An alanine in a helix, tucked between an arginine and a tryptophan, was the most closely surrounded residue of this site on a Pseudomonadota antibiotic biosynthesis monooxygenase. The binder was an antibody Fv, with heavy (HC) and light (LC) chains each numbered sequentially.

Target: MYAVTVLFDIRPEYESNFEARVVRQAAESLDLEPGCRVFDVCRDEDQRNRFFLYEIYDDDDAFRAHLESNHFQAFDDDIRAWVLKKKVWTYRRLRPLG

Starting Fv: VH: EVQLVESGGGLVQPGGSLRLSCAASGFTDNNYEDHWVRQAPGKGLEWVGLIGSVIGYTIYDPKFQDRATISADNSKNTAYLQMNSLRAEDTAVYYCARLEDVELKYWGQGTLVTVSS VL: DIQMTQSPSSLSASVGDRVTITCRASRDLIGALNWYQQKPGKAPKVLIYYADKLEEGVPSRFSGSGSGTDYTLTISSLQPEDFATYYCLQTFSNPWTFGQGTKVEIK

This is the structural model for those sequences.
């Protein structure tokens, strides 16, 4: 399995807009992408403009399909002006196996 | 001390092609976008496109989409802009600039492309 | 594409003057606008991001303001090193678009 983590810092005035939008993106990825297994959206309780995404894909090709999808590109366009910081890390998931 | 250095500019005939390079050094953050921006002599700045570092996604200004290709070789810390079907109006200084968070903070010195018969 | 109209195209000013430069966008940017300074033969340098946030190491005489479609860069007391061309850049949507530039010249 191919794991992806994303950190977002969002402009404080758009925190609620981003939360709603990224939760919708999570649902769209899980529904429309056969290779998307997990799409967890977390919000920092102390730094409320900070979001953490934990995503699991079948492999790096499944993640590439996610990035090329129309629904993700629409999400990326929608949120662009709200973002202060976006960081992405990719991993091979060692545990659980699958 | 971080640095971006463009190279590969020069004189090209109309209809020709050129590949520009943007070599990076001293950077520690592996999460960034490399953007290409050009400036015709005596004119303003014009955005060409970008490449993301982690996932290699590219976005272009539509006017360059069918004749420009942005790529990267992470083992060489270098981004590339391939331009085909060059015209006189493509004469410009081409900059690469790096976005780590929200602004294009780091810029190279630029490389001059002259398209002339 | 979002059209950016920057004004004035040039201005003459003396050291110590207050200078204002404006950008108007063809649509609401919600503050996704940056300001750059460029000196002859040099690459642009970022001054302001997200309309009003001062970049690290940029002197406090520079400030940005505005919202919606109208944005302003202000230099409160012009210094000799501030004679340059200034650009706004919208980062709201692709493609990113610059204003045409404002050349600030010594009077």
């Amino acid at each position: 399995m191919y794991a992806v983590t994303v950190l977002f810092d969002i402009r404080p005035e758009y925190e609620s807009n981003f939360e709603a939008r990224v939760v919708r993106q999570a649902a769209e990825s899980l529904d429309l992408e056969p290779g998307c297994r997990v799409f967890d959206v977390c919000r920092d309780e102390d730094q409320r403009n900070r979001f953490f995404l934990y995503e699991i894909y079948d492999d790096d090709d499944a993640f590439r399909a996610h990035l090329e999808s129309n629904h993700f590109q629409a999400f990326d366009d929608d949120i662009r002006a709200w973002v202060l910081k976006k960081k992405v890390w990719t991993y091979r998931r060692l545990r659980p196996l699958g | 001390e971080v640095q971006l250095v463009e190279s590969g500019g020069g004189l090209v005939q109309p209809g020709g092609s050129l590949r520009l390079s943007c070599a990076a050094s001293g950077f520690t953050d592996n999460n960034y976008e490399d953007h290409w921006v050009r400036q015709a002599p005596g004119k303003g700045l014009e955005w060409v496109g970008l490449i993301g570092s982690v996932i290699g996604y590219t976005i272009y200004d539509p006017k360059f989409q069918d004749r420009a290709t942005i790529s990267a070789d992470n083992s060489k810390n270098t981004a590339y802009l391939q331009m085909n079907s060059l015209r006189a109006e493509d004469t410009a200084v081409y900059y690469c600039a790096r976005l780590e968070d929200v602004e294009l903070k780091y810029w190279g010195q630029g490389t001059l492309v002259t398209v002339s018969s | 594409d979002i059209q950016m109209t920057q004004s004035p195209s040039s201005l003459s000013a003396s050291v110590g003057d207050r200078v204002t430069i404006t950008c108007r966008a063809s649509r609401d940017l919600i503050g996704a606008l940056n300001w750059y300074q460029q000196k002859p033969g040099k690459a642009p340098k970022v001054l302001i991001y997200y309309a009003d946030k001062l970049e690290e190491g940029v002197p406090s005489r520079f400030s940005g303001s505005g919202s919606g479609t109208d944005y302003t860069l202000t230099i409160s007391s012009l210094q000799p090193e501030d004679f340059a061309t200034y650009y706004c850049l919208q980062t709201f949507s692709n493609p990113w678009t610059f204003g045409q530039g404002t050349k600030v010249e010594i009077k």

The structures were modelled, and every outcome reflects a computed assessment of the interface rather than a measured affinity.

That alanine, target Ala81, lay against LC Ile30, Ala32, Tyr50 and Phe92. The HC met the target strand from Leu84 to Val88 and reached helical Phe63 and Leu67. Each mutant carried one swap and was compared with the reference, the best design up to then.

HC E100D performed on a par with the starting Fv in silico and was not kept. In CDR-H3, Glu100 had made a backbone hydrogen bond to target Lys87, while the shorter Asp held no lasting contact. LC Tyr50 traded packing on target Val83 for a hydrogen bond to the Ala81 backbone, perhaps offsetting the loss.

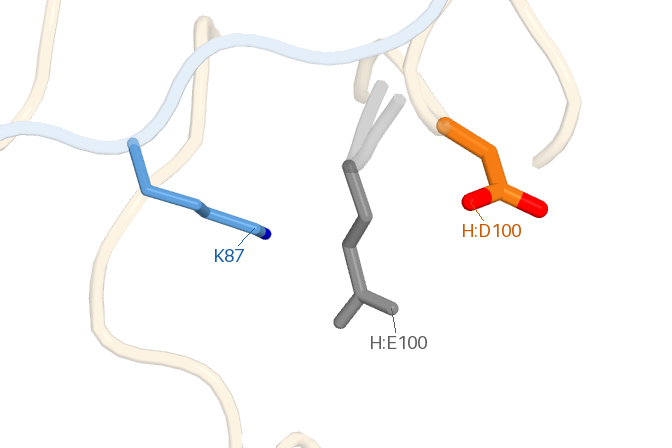
HC E100D beside target Lys87, with the old side chain gray, the new one orange and target residues blue. These views use one predicted model apiece and draw its polar contacts as dashes; the description keeps to bonds found in a majority of the models.

LC L29F underperformed the reference in silico. Both Leu and Phe only grazed target Ala81, so the contacts offered no explanation. The ring may have suited the interior of CDR-L1 less well.

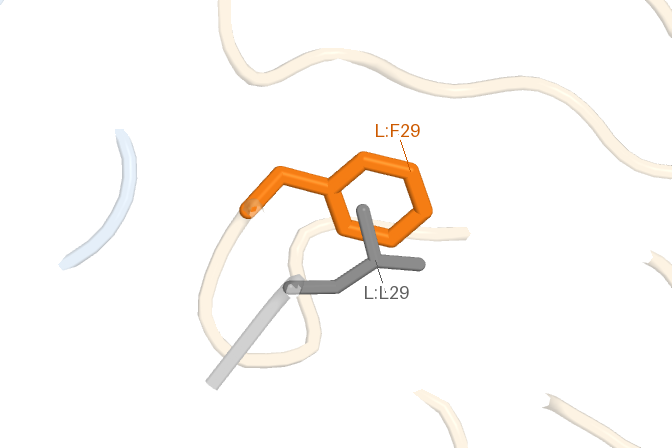
LC L29F, with no target residue near enough to draw.

With LC T91R, the mutant outperformed in silico and became the reference. Thr91 in CDR-L3 had hardly reached target Arg80, whereas Arg hydrogen-bonded to its backbone. HC Glu33 also formed a salt bridge with Arg80 and LC Tyr50 bonded to the Ala81 backbone, although HC Asn31 lost its backbone bond to Lys87. The gains apparently outweighed having two positive charges close together.

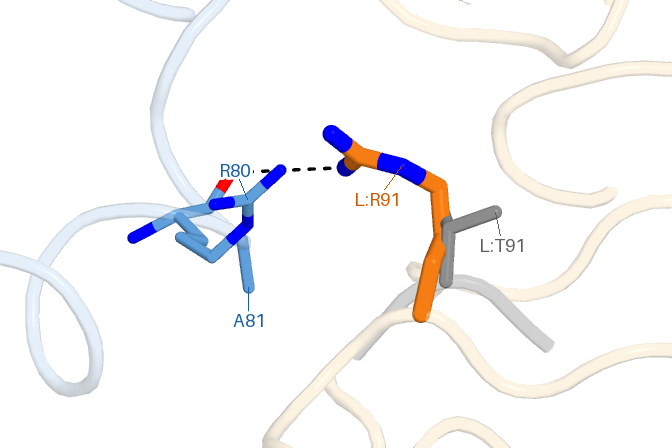
LC T91R with target Arg80 and Ala81.

LC Y50W, in CDR-L2, underperformed in silico. Trp still packed on target Arg11, Ala81 and Leu84, but lost the Val83 packing and Tyr's hydrogen bonds to the backbone of Arg80, Ala81 and Val83. HC Asn31 regained its Lys87 bond, while HC Asp101 let go of Lys85 and Lys87. The larger ring probably fitted this spot poorly.

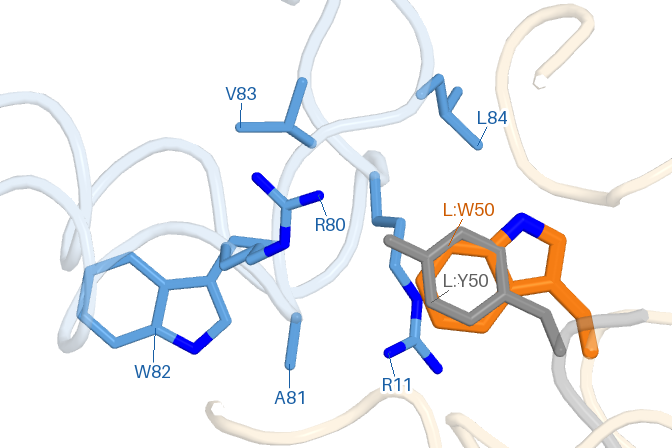
LC Y50W with target Arg11 and the stretch from Arg80 to Leu84.

Next came HC G52Y, which outperformed in silico and was carried forward. Gly52 in CDR-H2 had made no stable contact, but Tyr packed on target Val88 and hydrogen-bonded to the backbone of Lys86 and Val88. HC Tyr57 also settled against target Leu67 and Phe72. Filling the space beside the strand seemed worth the cost, as HC Val54 left Val88 and HC Asp101 lost Lys85 and Lys87.

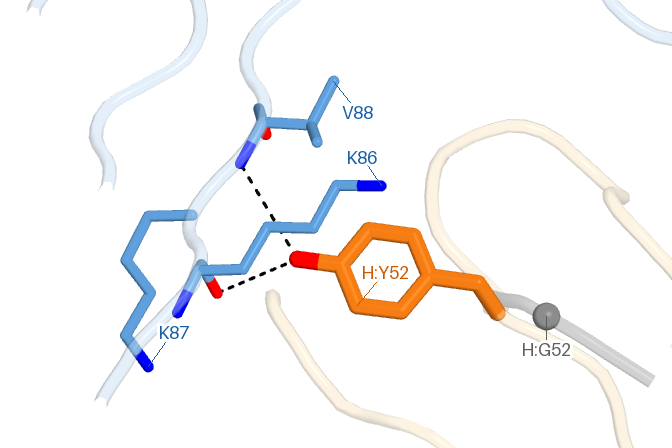
HC G52Y with target Lys86, Lys87 and Val88.

The LC Y50R mutant underperformed in silico. Arg kept the packing on target Leu84 but dropped the bonds to the Ala81 and Val83 backbone. Where an aromatic ring had rested on target Arg11, there was now a like charge, which probably repelled it.

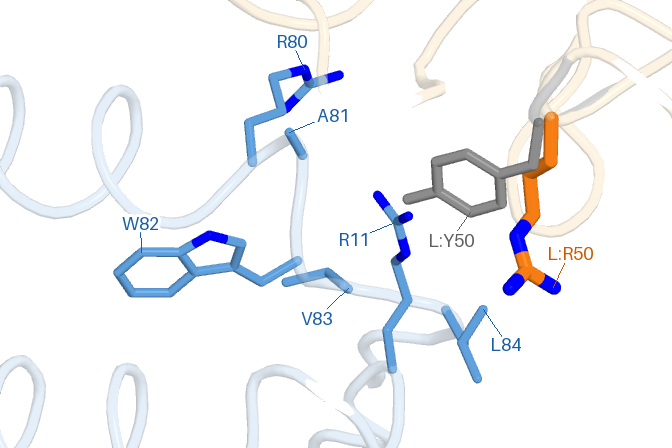
LC Y50R with target Arg11 and residues Arg80 through Leu84.

LC A32E underperformed by a wide margin in silico. Glu retained this CDR-L1 position's packing on target Ala81 and even added a salt bridge to Arg11. However, LC Tyr50 lost its bonds to Ala81 and Val83, and LC Asn94 its backbone bond to target Asp77. The longer side chain may have wedged the surfaces apart.

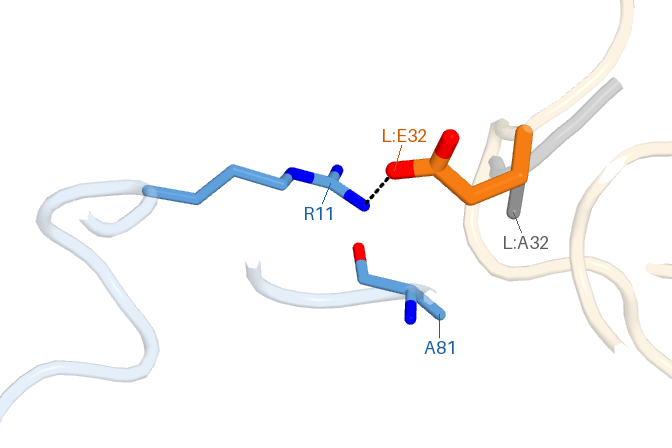
LC A32E with target Arg11 and Ala81.

HC N31T also heavily underperformed in silico. Thr in CDR-H1 preserved Asn's packing and hydrogen bond at target Val88, but not its packing on Lys87. The HC picked up contacts with target Phe63, Arg64 and Lys85, while HC Glu33 lost its Arg80 salt bridge and HC Tyr57 left Phe72. Such scattered changes suggested that the whole Fv had shifted.

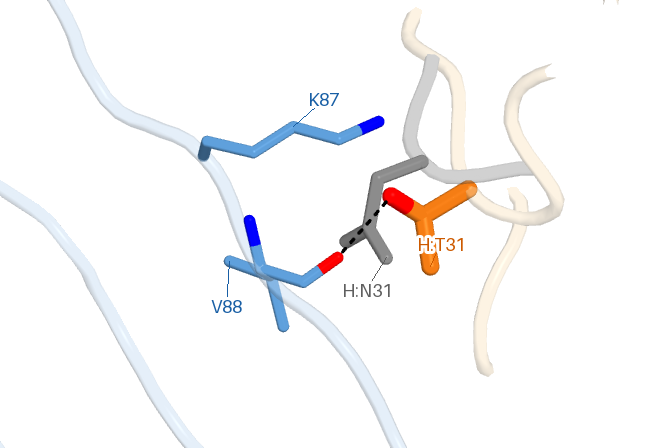
HC N31T with target Lys87 and Val88, the old binder laid onto the new pose.

HC E100D, tried again with LC T91R and HC G52Y in place, outperformed in silico and became the reference. Neither Glu nor Asp had a persistent target contact here, but neighbouring HC Asp101 recovered its packing on target Lys85 and salt bridge with Lys87. The benefit was probably indirect, and this time Glu100 had no bond to give up.

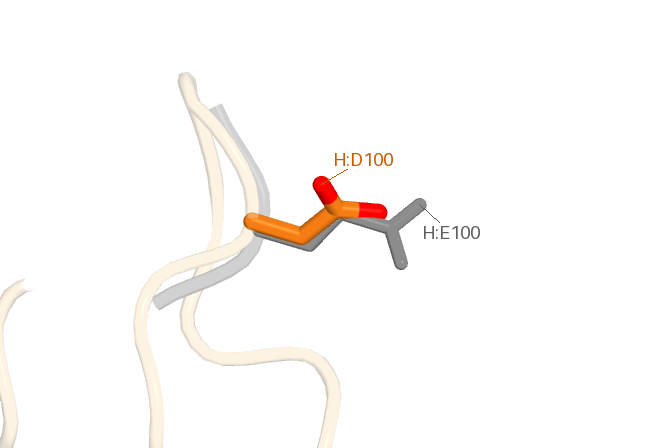
HC E100D in the later background, with no target residue near enough to draw.

In silico, LC S93F greatly underperformed. Ser93 in CDR-L3 had only brushed target Asp77, and the mutant could not be placed on the target with confidence. A bulky, nonpolar ring may have been unwelcome beside that acid, but there were no reliable contacts to judge by.

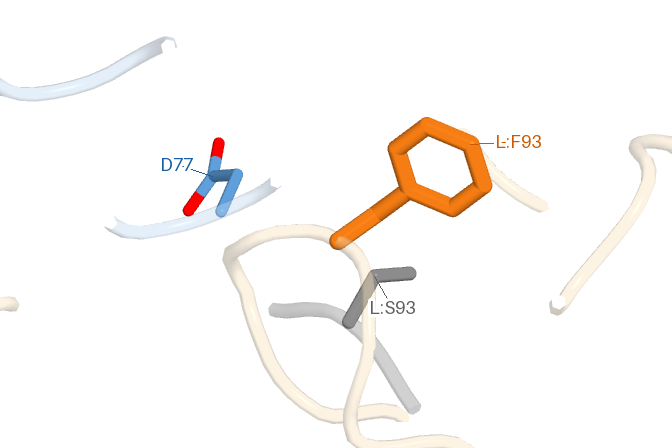
LC S93F with target Asp77.

Swapping HC Y57R made the design underperform severely in silico. Tyr57 in CDR-H2 had packed on target Leu67, Phe72 and Asp76 and hydrogen-bonded to Asp76. Arg offered only a salt bridge to Asp76, while HC Ile55 left target Val88 and LC Asn94 lost its Asp77 bond. A charge pair seemed a poor replacement for covering this hydrophobic patch.

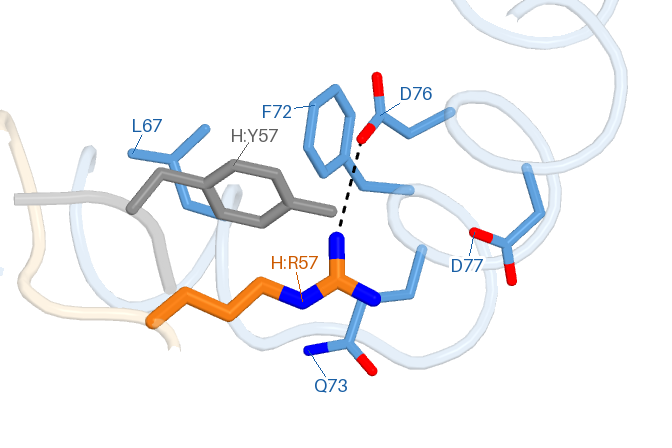
HC Y57R with target Leu67, Phe72, Gln73, Asp76 and Asp77.

HC N31S underperformed the reference in silico. Ser kept the hydrogen bond to the target Val88 backbone but lost Asn's packing and backbone bond at Lys87, and the HC Asp101 salt bridge to Lys87 went too. Like Thr, Ser appeared too short to engage both strand residues.

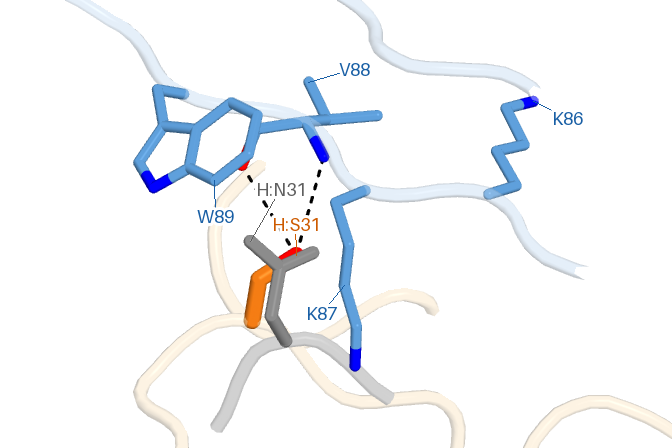
HC N31S with target Lys86, Lys87, Val88 and Trp89.

The isomeric swap LC I30L underperformed in silico. Leu maintained the backbone bond to target Arg11 and the packing on Tyr14, but no longer touched Ala81. Ile's branch close to the backbone probably let CDR-L1 span both patches.

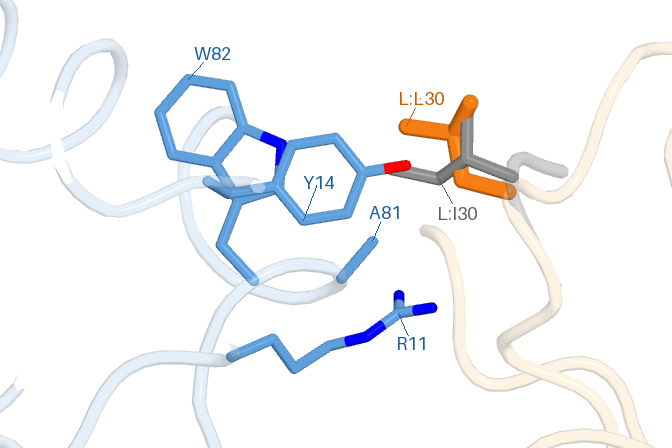
LC I30L with target Arg11, Tyr14, Ala81 and Trp82.

LC Y50F roughly matched the reference in silico, and Tyr stayed. Phe packed on target Arg11 and Leu84 as before, without the bonds to the Ala81 and Val83 backbone, and HC Asp101 lost its Lys87 salt bridge. Taken with Trp and Arg, this suggested that a neutral ring of the right size mattered more than the hydroxyl.

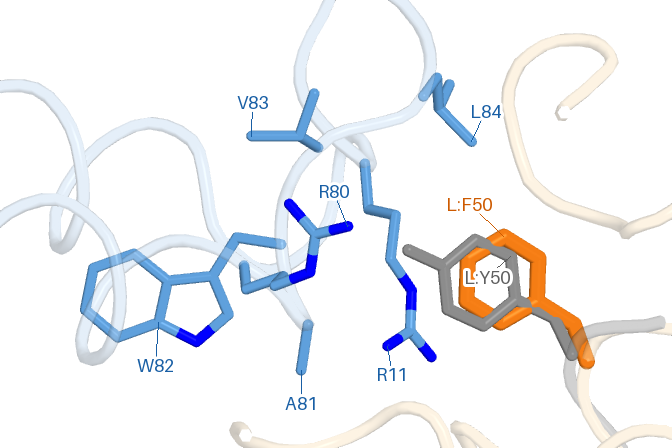
LC Y50F with target Arg11 and the Arg80 to Leu84 segment.

With LC A32V, the mutant underperformed sharply in silico. Val still packed on target Ala81, but LC Tyr50 lost its Ala81 bond, LC Trp96 came off target Arg80, and the HC Asp101 salt bridge to Lys87 broke. Since both charged Glu and nonpolar Val fared badly, size was the likely problem.

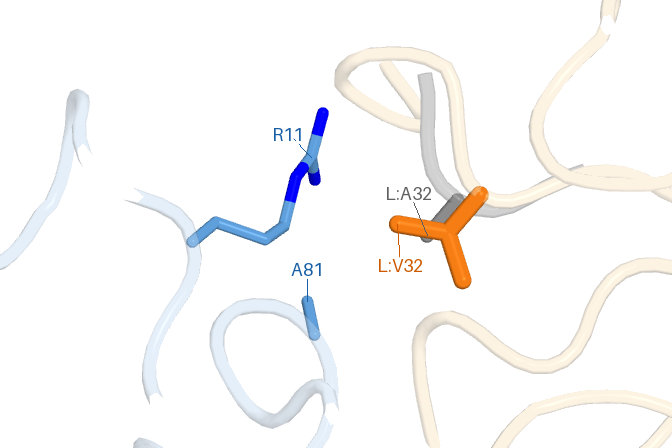
LC A32V with target Arg11 and Ala81.

HC Y52R substantially underperformed in silico. Tyr had packed on target Val88 and bonded to the Lys86 backbone, whereas the Arg mutant gave no trustworthy binding arrangement. Repulsion from target Arg80, Lys86 and Lys87 was plausible, though the contacts could not confirm it.

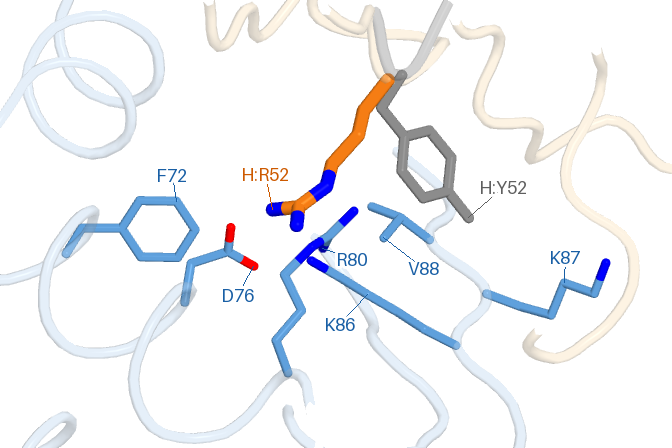
HC Y52R laid onto the earlier design's pose, with target Phe72, Asp76, Arg80, Lys86, Lys87 and Val88.

The best design combined LC T91R, HC G52Y and HC E100D. It far outperformed the starting Fv in silico, with a confidently predicted interface.

Final Fv: VH: EVQLVESGGGLVQPGGSLRLSCAASGFTDNNYEDHWVRQAPGKGLEWVGLIYSVIGYTIYDPKFQDRATISADNSKNTAYLQMNSLRAEDTAVYYCARLDDVELKYWGQGTLVTVSS VL: DIQMTQSPSSLSASVGDRVTITCRASRDLIGALNWYQQKPGKAPKVLIYYADKLEEGVPSRFSGSGSGTDYTLTISSLQPEDFATYYCLQRFSNPWTFGQGTKVEIK

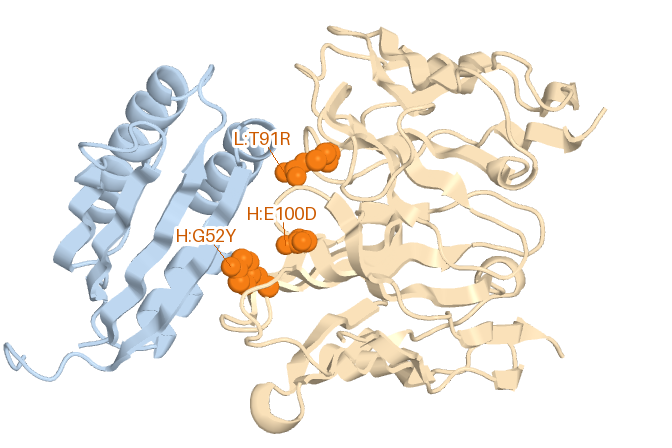
The final complex, with the target pale blue, the binder pale orange and side chains differing from the start as orange spheres.

Around target Ala81, the predictions favored a close fit: a small Ala at LC 32, Ile at LC 30 reaching across to target Tyr14, and Tyr or Phe at LC 50 against target Arg11 and Leu84. At target Arg80, they favored Arg at LC 91 bonding to the backbone, with HC Glu33 pairing with the charge.

Along the target strand from Lys85 to Val88, the preferred residues were Asn at HC 31 and Tyr at HC 52, each combining packing with hydrogen bonds to the target backbone. Asp at HC 100 helped only in the later background. The target patch of Leu67, Phe72 and Asp76 was best served by HC Tyr57, a ring with a polar tip.

The predictions argued against extra bulk at LC 29, 32, 50 and 93, shorter side chains at HC 31, and Arg in place of the interface tyrosines. A new salt bridge did not pay when it came at the expense of existing packing and hydrogen bonds.